Scientist: The target is a PLAT domain-containing protein from Flavobacteriales, possibly just one domain of it: MKNLKFVFISFSILLMSCHKHNEATNADITLIEPMEGDTLLFGEELHAEGTIVGDGELHGYSLNMINQTTGETLLTKATSDHAETYSFHEHWVNSVTDTSNVKIIVEVELNHDGDMTSKEINVVCLPQ

The starting binder is a nanobody: EVQLVESGGGLVQAGGSLRLSCVASGITFGRRTTAWYRQPPGNERDWVATIYEDESFLADSVKGRFTVSRDNAKNTLYLQMNSLEPEDTATYYCWDAFRDIWGQGTLVTVSS

Co-folded model of the target and the binder:
């Protein structure tokens, strides 16, 4: 038992290290567009564009645009695909009926335990 | 497996109240965007309420009558519905924005 188990355990640990997926512990969320405080005129297209770069494998992300003046969700993108990086480029045409604060929220799941990090950007959307 | 389960629907007279619950498993609601939608018989699904962090938002048709809240200790989203009208008759759905998943729905019928 003891010596053979230790040798087998050591070998198993080495094999696990060689084949183990490296889960992320942190992620950098970069929004290229929009910039905090940007103003969109009625009919202008909002581009929610950016990247997510993990220090390991990420377990999915979501991008949501919420009209914080009305509470309506204007756009949703979500994936549960695992990757070390994500790129996103989503479009929404400003169609608000009243001056609205719109929040873009990017959330990423770091691991199978559900640890998360997020980033927000606020823009102002003008009506006609 | 991530799952959302609504409950609390039923038959209620106009002017009455109901509280709907949505319990999540396999995911923690936390402070993420979650919402209530409803589908009246023979109609499309309509937005009702959203909660994000500590802010809540309600559709114009239910403002002053409905309240959305979240109890993170129970991993449960609530919709408190007061002063119910026959037009509130619908199947009510819980939605989690992060996973883009829906519950199975709970039927609310408001009789005049």
């Amino acid at each position: 038992m003891k010596n053979l188990k230790f040798v087998f355990i050591s070998f198993s640990i080495l094999l696990m290290s060689c084949h183990k997926h490296n889960e992320a512990t942190n992620a950098d969320i970069t929004l290229i567009e929009p910039m905090e405080g940007d103003t969109l005129l009625f009919g202008e297209e909002l581009h929610a564009e950016g990247t997510i770069v993990g220090d390991g494998e990420l377990h999915g992300y979501s991008l949501n645009m919420i009209n914080q003046t009305t509470g309506e969700t204007l756009l949703t993108k979500a994936t549960s695909d695992h990757a070390e990086t994500y790129s996103f480029h989503e479009h929404w045409v400003n169609s608000v009926t009243d001056t609205s604060n719109v929040k873009i929220i990017v959330e990423v799941e770091l691991n199978h335990d559900g640890d998360m990090t997020s980033k927000e950007i606020n823009v102002v959307c003008l009506p006609q | 497996e991530v799952q959302l389960v609504e409950s609390g629907g039923g038959l209620v007279q106009a002017g009455g109240s109901l509280r709907l619950s949505c319990v999540a498993s396999g995911i923690t609601f936390g402070r993420r965007t979650t919402a209530w939608y409803r589908q009246p018989p023979g109609n499309e699904r309509d937005w009702v309420a959203t909660i994000y962090e500590d802010e809540s938002f309600l559709a114009d048709s239910v403002k002053g009558r409905f309240t959305v809240s979240r109890d993170n200790a129970k991993n449960t989203l609530y919709l408190q519905m007061n002063s119910l009208e026959p037009e509130d008759t619908a199947t009510y759905y819980c939605w989690d924005a992060f996973r883009d998943i829906w519950g199975q729905g709970t039927l609310v019928t408001v009789s005049s």

Where does it sit?

Colleague: On target strands that include Tyr61 to Ile66, Lys103 to Glu109 and Met116 to Glu120, and on neighbouring loops. The structures come from models and the binding effects from evaluating them, so nothing here is measured. Numbering is sequential along each chain, without an antibody scheme. Each step edits the binder and is compared with the incumbent, the best design so far.

Scientist: Is Arg99 to His, in CDR3, an upgrade over the starting design?

Colleague: No, it's a predicted downgrade. Arg99 forms a salt bridge with the target's Glu109, and with histidine the binder has no reliable pose. Histidine is shorter and mostly uncharged, so it probably cannot replace that bridge.

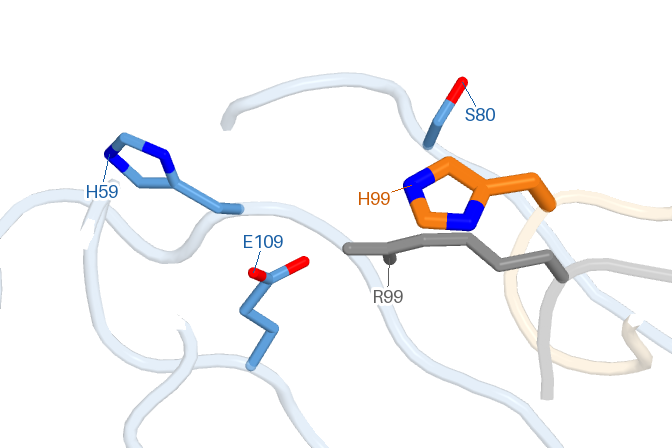
Arg99 to His near target His59, Ser80 and Glu109, with the old side chain gray, the new one orange and target residues blue. Each close-up shows one of several predicted models, with close polar atoms joined by dashes; some don't hold up in repeat predictions, and the text doesn't count them.

Scientist: After Tyr52 to Met in CDR2 and Phe98 to Ser in CDR3, how well does it bind?

Colleague: Less well, by prediction. Tyr52 lies against the target's Ile105 and Glu120, hydrogen bonding to the latter, while Phe98 covers a patch including Tyr61, Ser62, Glu107 and Glu109. The variant finds no convincing placement. Lost packing is a plausible cause, but either edit could be responsible.

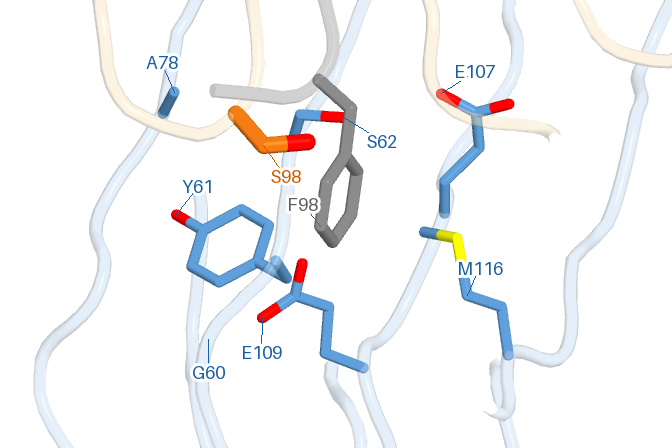
Phe98 to Ser near target Tyr61, Ser62, Glu107 and Glu109.

Scientist: Does Thr50 to Phe, in CDR2, reduce affinity?

Colleague: Yes, it's predicted to. Thr50 has no lasting contact with the target, yet the variant's pose becomes uncertain. The contacts don't explain that, though a large ring may simply not fit.

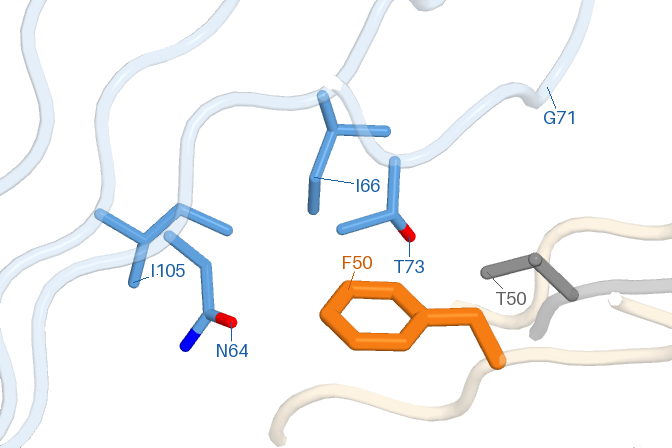
Thr50 to Phe near target Asn64, Ile66 and Ile105.

Scientist: Is Thr33 to Phe in CDR1, with Phe57 to Thr in CDR2, an upgrade?

Colleague: No, it's a predicted sideways move. Thr33 only grazes the target's Ile66 and Ile105, whereas Phe33 rests on both and makes a backbone hydrogen bond to Glu107. Position 57 loses its contact with the target's Gln68. Gain and loss may cancel.

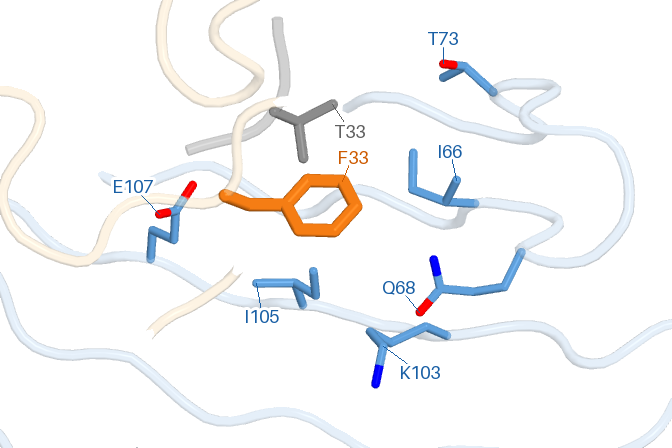
Thr33 to Phe near target Ile66, Ile105 and Glu107.

Scientist: How well does it bind after Tyr52 to Phe alone?

Colleague: About as well as before, in the model. Removing the hydroxyl costs the hydrogen bond to the target's Glu120, but the ring stays on Ile105 and reaches Glu107. The hydroxyl seems dispensable here.

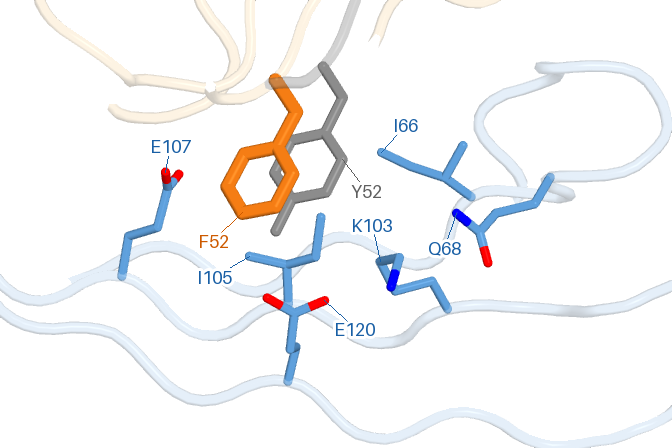
Tyr52 to Phe near target Ile105, Glu107 and Glu120.

Scientist: Do Glu53 to Asp and Phe57 to Leu, both in CDR2, reduce affinity?

Colleague: No, predicted affinity stays about level. Neither acid at 53 holds on to the target, and leucine leans on its Gln68 as phenylalanine does, so little changes.

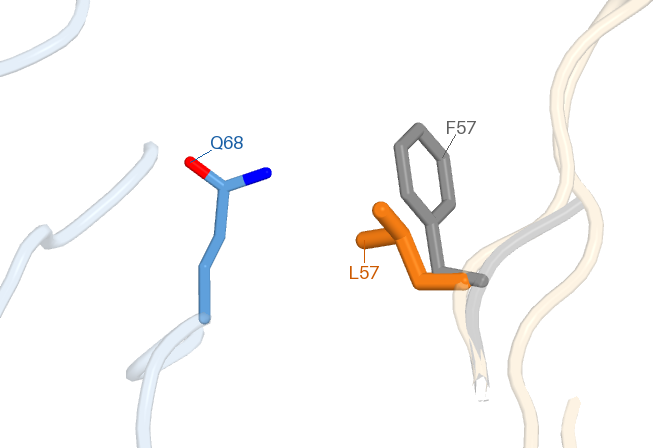
Phe57 to Leu beside target Gln68, with the old binder laid onto the new pose.

Scientist: Is Phe98 to Lys with Asp100 to Val, in CDR3, an upgrade?

Colleague: No, a predicted downgrade. Phe98 spreads over the target's Tyr61 patch and Asp100 touches Thr76, but the variant has no dependable pose. Lysine might seem suited to the target's Glu107 and Glu109, yet it may pack poorly there. The valine could also be responsible.

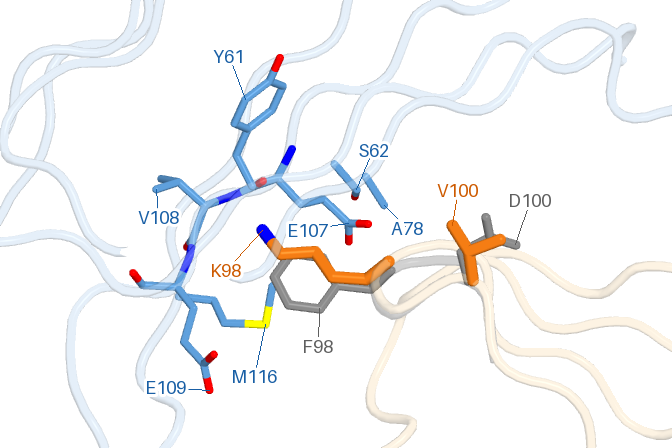
Phe98 to Lys and Asp100 to Val near target Tyr61, Glu107 and Glu109, with the variant laid onto the earlier pose.

Scientist: After Glu53 to Gly and Glu55 to Asp, in CDR2, how well does it bind?

Colleague: Probably about as well, the prediction says. Position 53 still has no steady partner. Glu55 brushes the target's Gln68, while Asp55 sits near the like-charged Glu120, and the binder's Phe98 loses contact with Glu109. Those apparent drawbacks hardly register.

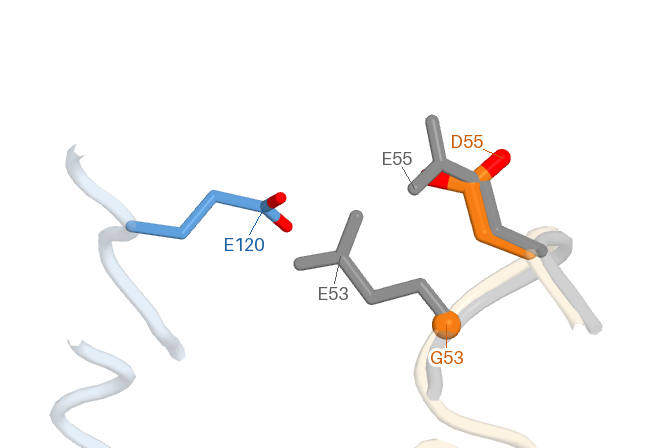
Glu55 to Asp and Glu53 to Gly near target Glu120, with the old binder laid onto the new pose.

Scientist: Does Tyr52 to Phe with Phe57 to Ser reduce affinity?

Colleague: No, it's expected to stay much the same. Phe52 gives up the target's Glu120 but covers Ile105, Glu107 and Ser118. Ser57 hydrogen bonds to Gln68 instead of packing against it, apparently an even exchange. The starting design remains the incumbent.

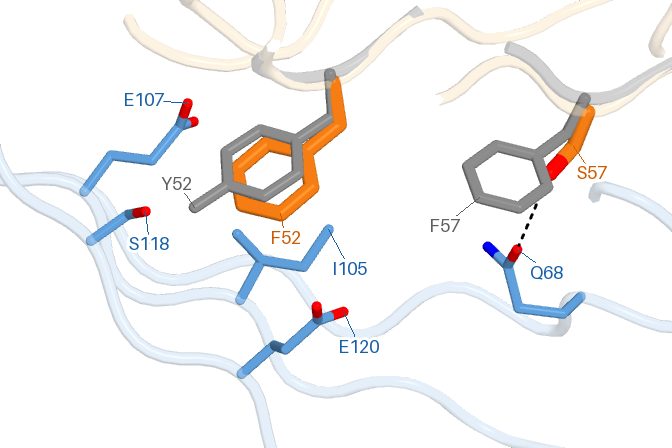
Tyr52 to Phe and Phe57 to Ser near target Gln68, Ile105 and Glu120, with the old binder laid onto the new pose.

Scientist: Is Phe57 to Trp with Phe98 to Leu an upgrade?

Colleague: Yes, a large predicted upgrade, and both edits enter the incumbent. Where Phe57 meets only the target's Gln68, Trp57 also reaches Ile66, Gly71 and Lys103. Leu98 keeps the middle of the Tyr61 patch, dropping Gly60 and Met116 and adding Val108. The binder's Glu55 also gains a salt bridge with Lys103. Tryptophan's broad ring is an appealing explanation, but neither edit is isolated.

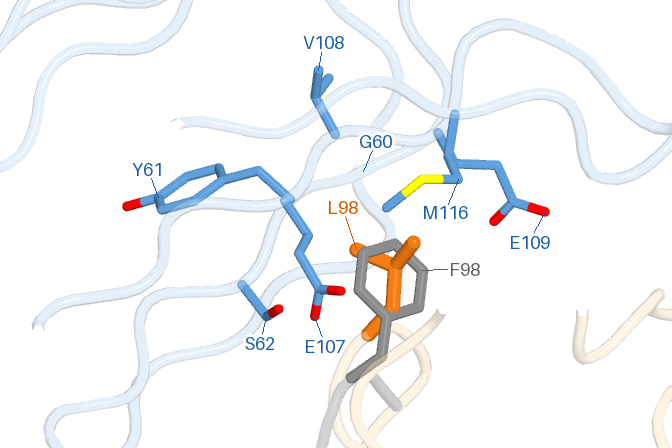
Phe98 to Leu near target Tyr61, Ser62, Glu107 and Glu109.

Scientist: How well does it bind after Arg32 to Asn and Thr33 to Arg, in CDR1?

Colleague: Far less well, by prediction. In the incumbent, Arg32 forms a salt bridge with the target's Glu109, and Thr33 hydrogen bonds to Glu107 through backbone and side chain. The variant has no trustworthy pose. Moving the positive charge along by one residue apparently cannot replace that arrangement.

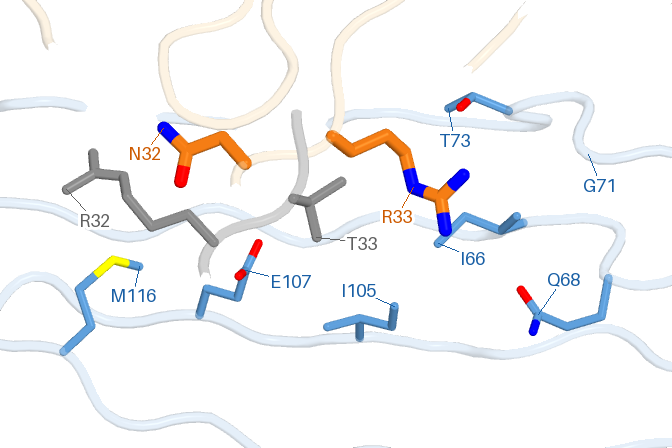
Thr33 to Arg and Arg32 to Asn near target Ile66, Ile105, Glu107 and Met116.

Scientist: Does Arg31 to Gly in CDR1, with Glu55 to Asp, reduce affinity?

Colleague: No, it raises predicted affinity, and both are kept. Position 31 only skims the target's Glu107 either way. Asp55 retains the Lys103 salt bridge, stays near Glu120 and loses a hydrogen bond to Gln68. These contacts don't explain the gain.

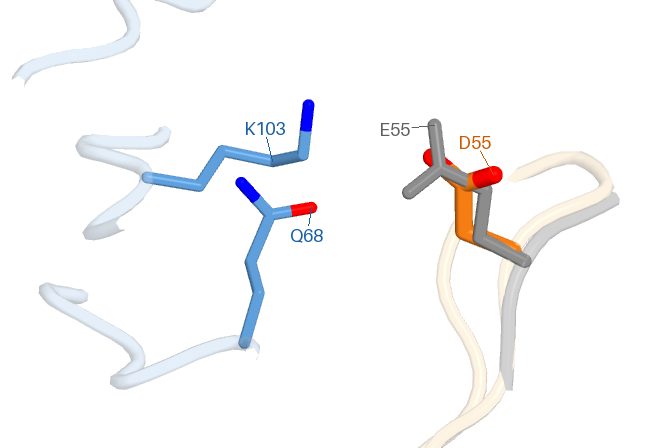
Glu55 to Asp near target Gln68 and Lys103.

Scientist: Is Tyr52 to Met with Asp55 to Gly an upgrade?

Colleague: No, it's a large predicted downgrade. Tyr52 packs against the target's Ile105 and Glu120 and hydrogen bonds to Ser118, while Met52 meets only Lys103. Gly55 loses the salt bridge, and the binder's Trp57 comes off Ile66. The binder's Asp54 takes over Lys103, though close to Glu120, and its Trp95 touches Thr76. With the bridge replaced, I suspect the lost ring, but the edits aren't separated.

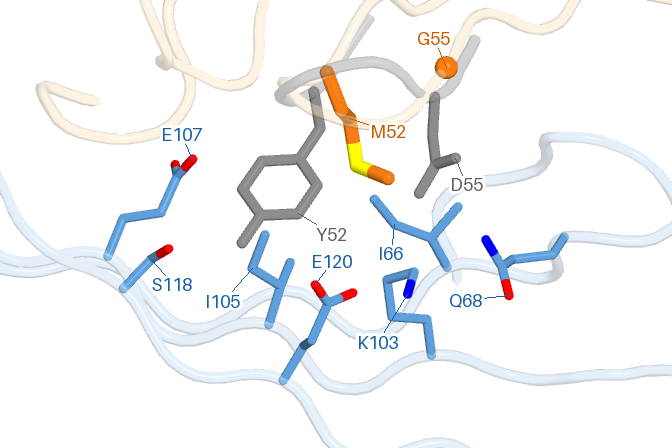
Tyr52 to Met and Asp55 to Gly near target Lys103, Ile105, Ser118 and Glu120.

Scientist: After Leu98 to Met, how well does it bind?

Colleague: About as well, in the model, so leucine stays. Methionine keeps leucine's target contacts and adds Gly60 and Met116, while the binder's Thr33 settles against Asn64. Either hydrophobic side chain seems sufficient, and wider coverage brings no clear benefit.

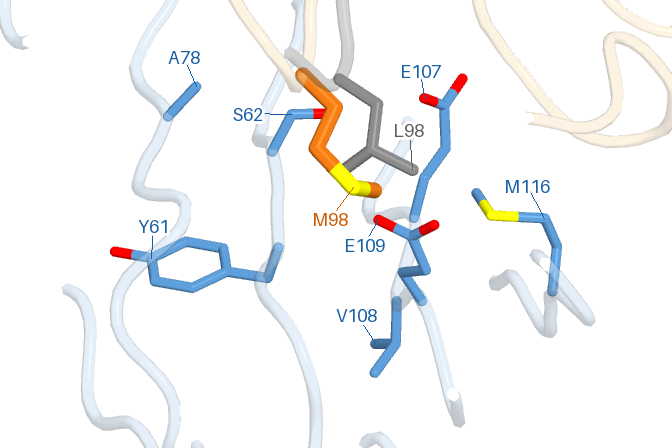
Leu98 to Met near target Tyr61, Glu107, Glu109 and Met116.

Scientist: Does Ala97 to Asn, in CDR3, reduce affinity?

Colleague: No, it's predicted to raise it, and it joins the incumbent. Alanine has only glancing contacts, whereas asparagine hydrogen bonds to the target's Asn64 and Thr76. Its amide can both donate and accept, which probably suits this polar spot. The gain comes even though the binder's Leu98 trades Glu107, Val108 and Glu109 for Gly60.

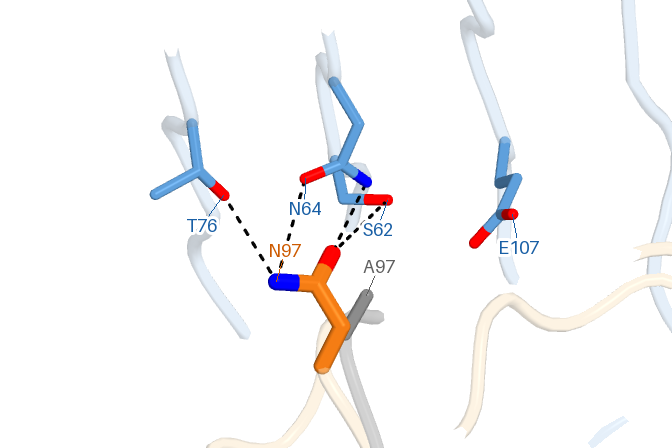
Ala97 to Asn near target Ser62, Asn64, Thr76 and Glu107.

Scientist: Is Asn97 to Lys with Arg99 to Trp an upgrade?

Colleague: No, a large predicted downgrade, with no credible pose. The pair removes both the amide that bonds to the target's Asn64 and Thr76 and the charge that pairs with Glu109. That fits the earlier histidine result at 99, although either edit could contribute.

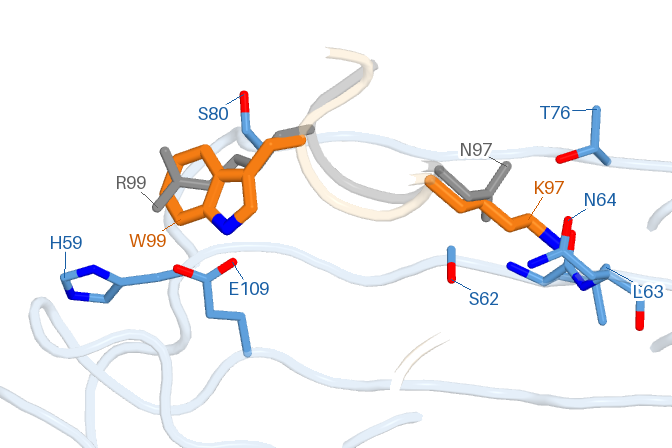
Asn97 to Lys and Arg99 to Trp near target Asn64, Thr76 and Glu109, with the variant laid onto the earlier pose.

Scientist: How well does it bind after Thr33 to Leu and Glu53 to Leu?

Colleague: Better, by prediction, and both carry forward. Leu33 swaps threonine's side-chain hydrogen bond to the target's Glu107 for packing on Asn64, keeping the backbone bond. Position 53 remains peripheral, lightly touching Met116 and Glu120 as well as Ser118. On the binder, Arg32 gains a hydrogen bond to the target's Gly114 backbone and Tyr52 one to Glu120, while Leu98 leaves Gly60 and Ser62. The binder's Asp55 is no longer close to Glu120, so reduced repulsion may help, but the credit belongs to the pair.

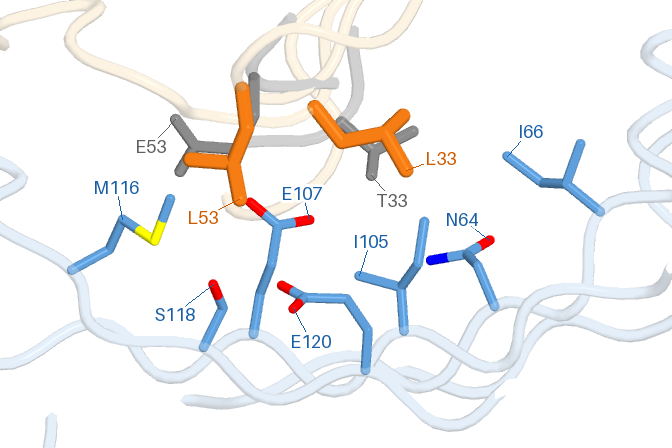
Thr33 to Leu and Glu53 to Leu near target Asn64, Glu107, Ser118 and Glu120.

Scientist: Does Leu33 to Phe with Leu98 to Phe reduce affinity?

Colleague: Yes, it's predicted to, so both leucines stay. Phe33 adds the target's Ile66 and Ile105, Phe98 adds Gly60, Ser62 and Met116, and hydrogen bonds appear to the Asp113 and Gln68 backbones. But the binder's Asp55 loses its bridge to Lys103, its Tyr52 leaves Ser118 and its Ile27 leaves Gly114. The two rings may shift the binder at the expense of those contacts.

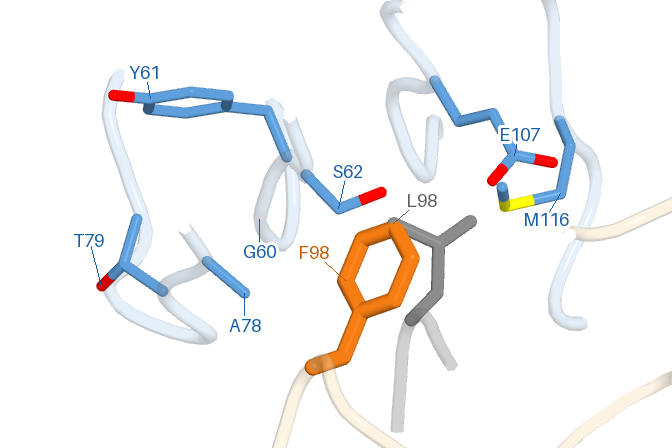
Leu98 to Phe near target Gly60, Tyr61, Ser62 and Met116.

Scientist: Which design is best overall?

Colleague: The one carrying Arg31 to Gly, Thr33 to Leu, Glu53 to Leu, Glu55 to Asp, Phe57 to Trp, Ala97 to Asn and Phe98 to Leu. It has a confidently modelled interface and is predicted to bind far better than the start: EVQLVESGGGLVQAGGSLRLSCVASGITFGGRLTAWYRQPPGNERDWVATIYLDDSWLADSVKGRFTVSRDNAKNTLYLQMNSLEPEDTATYYCWDNLRDIWGQGTLVTVSS

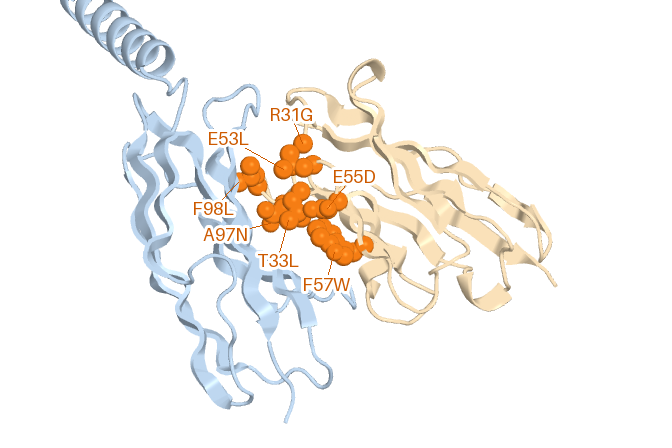
The whole final complex, with the target pale blue, the binder pale orange and side chains that differ from the start as orange spheres.

Scientist: So what does this target want from a binder?

Colleague: The predictions favor arginines at binder positions 32 and 99 for the target's Glu109, and an acid at 55 for its Lys103. They favor an aromatic ring at binder position 52 over the target's Ile105, and tryptophan at 57 across Ile66, Gln68, Gly71 and Lys103. Leucine or methionine at binder position 98 suits the Tyr61 patch, while leucine at 33 rests on Asn64. Asparagine at binder position 97 supplies hydrogen bonds, in the final design to the target's Ser62, Asn64 and Glu107.

They disfavor replacing Arg99 or putting phenylalanine at 50. On the weaker evidence of paired edits, they also disfavor moving Arg32's charge, methionine at 52, serine or lysine at 98, lysine at 97, and phenylalanines at both 33 and 98 in the final design. Covering more of the target does not by itself improve predicted binding.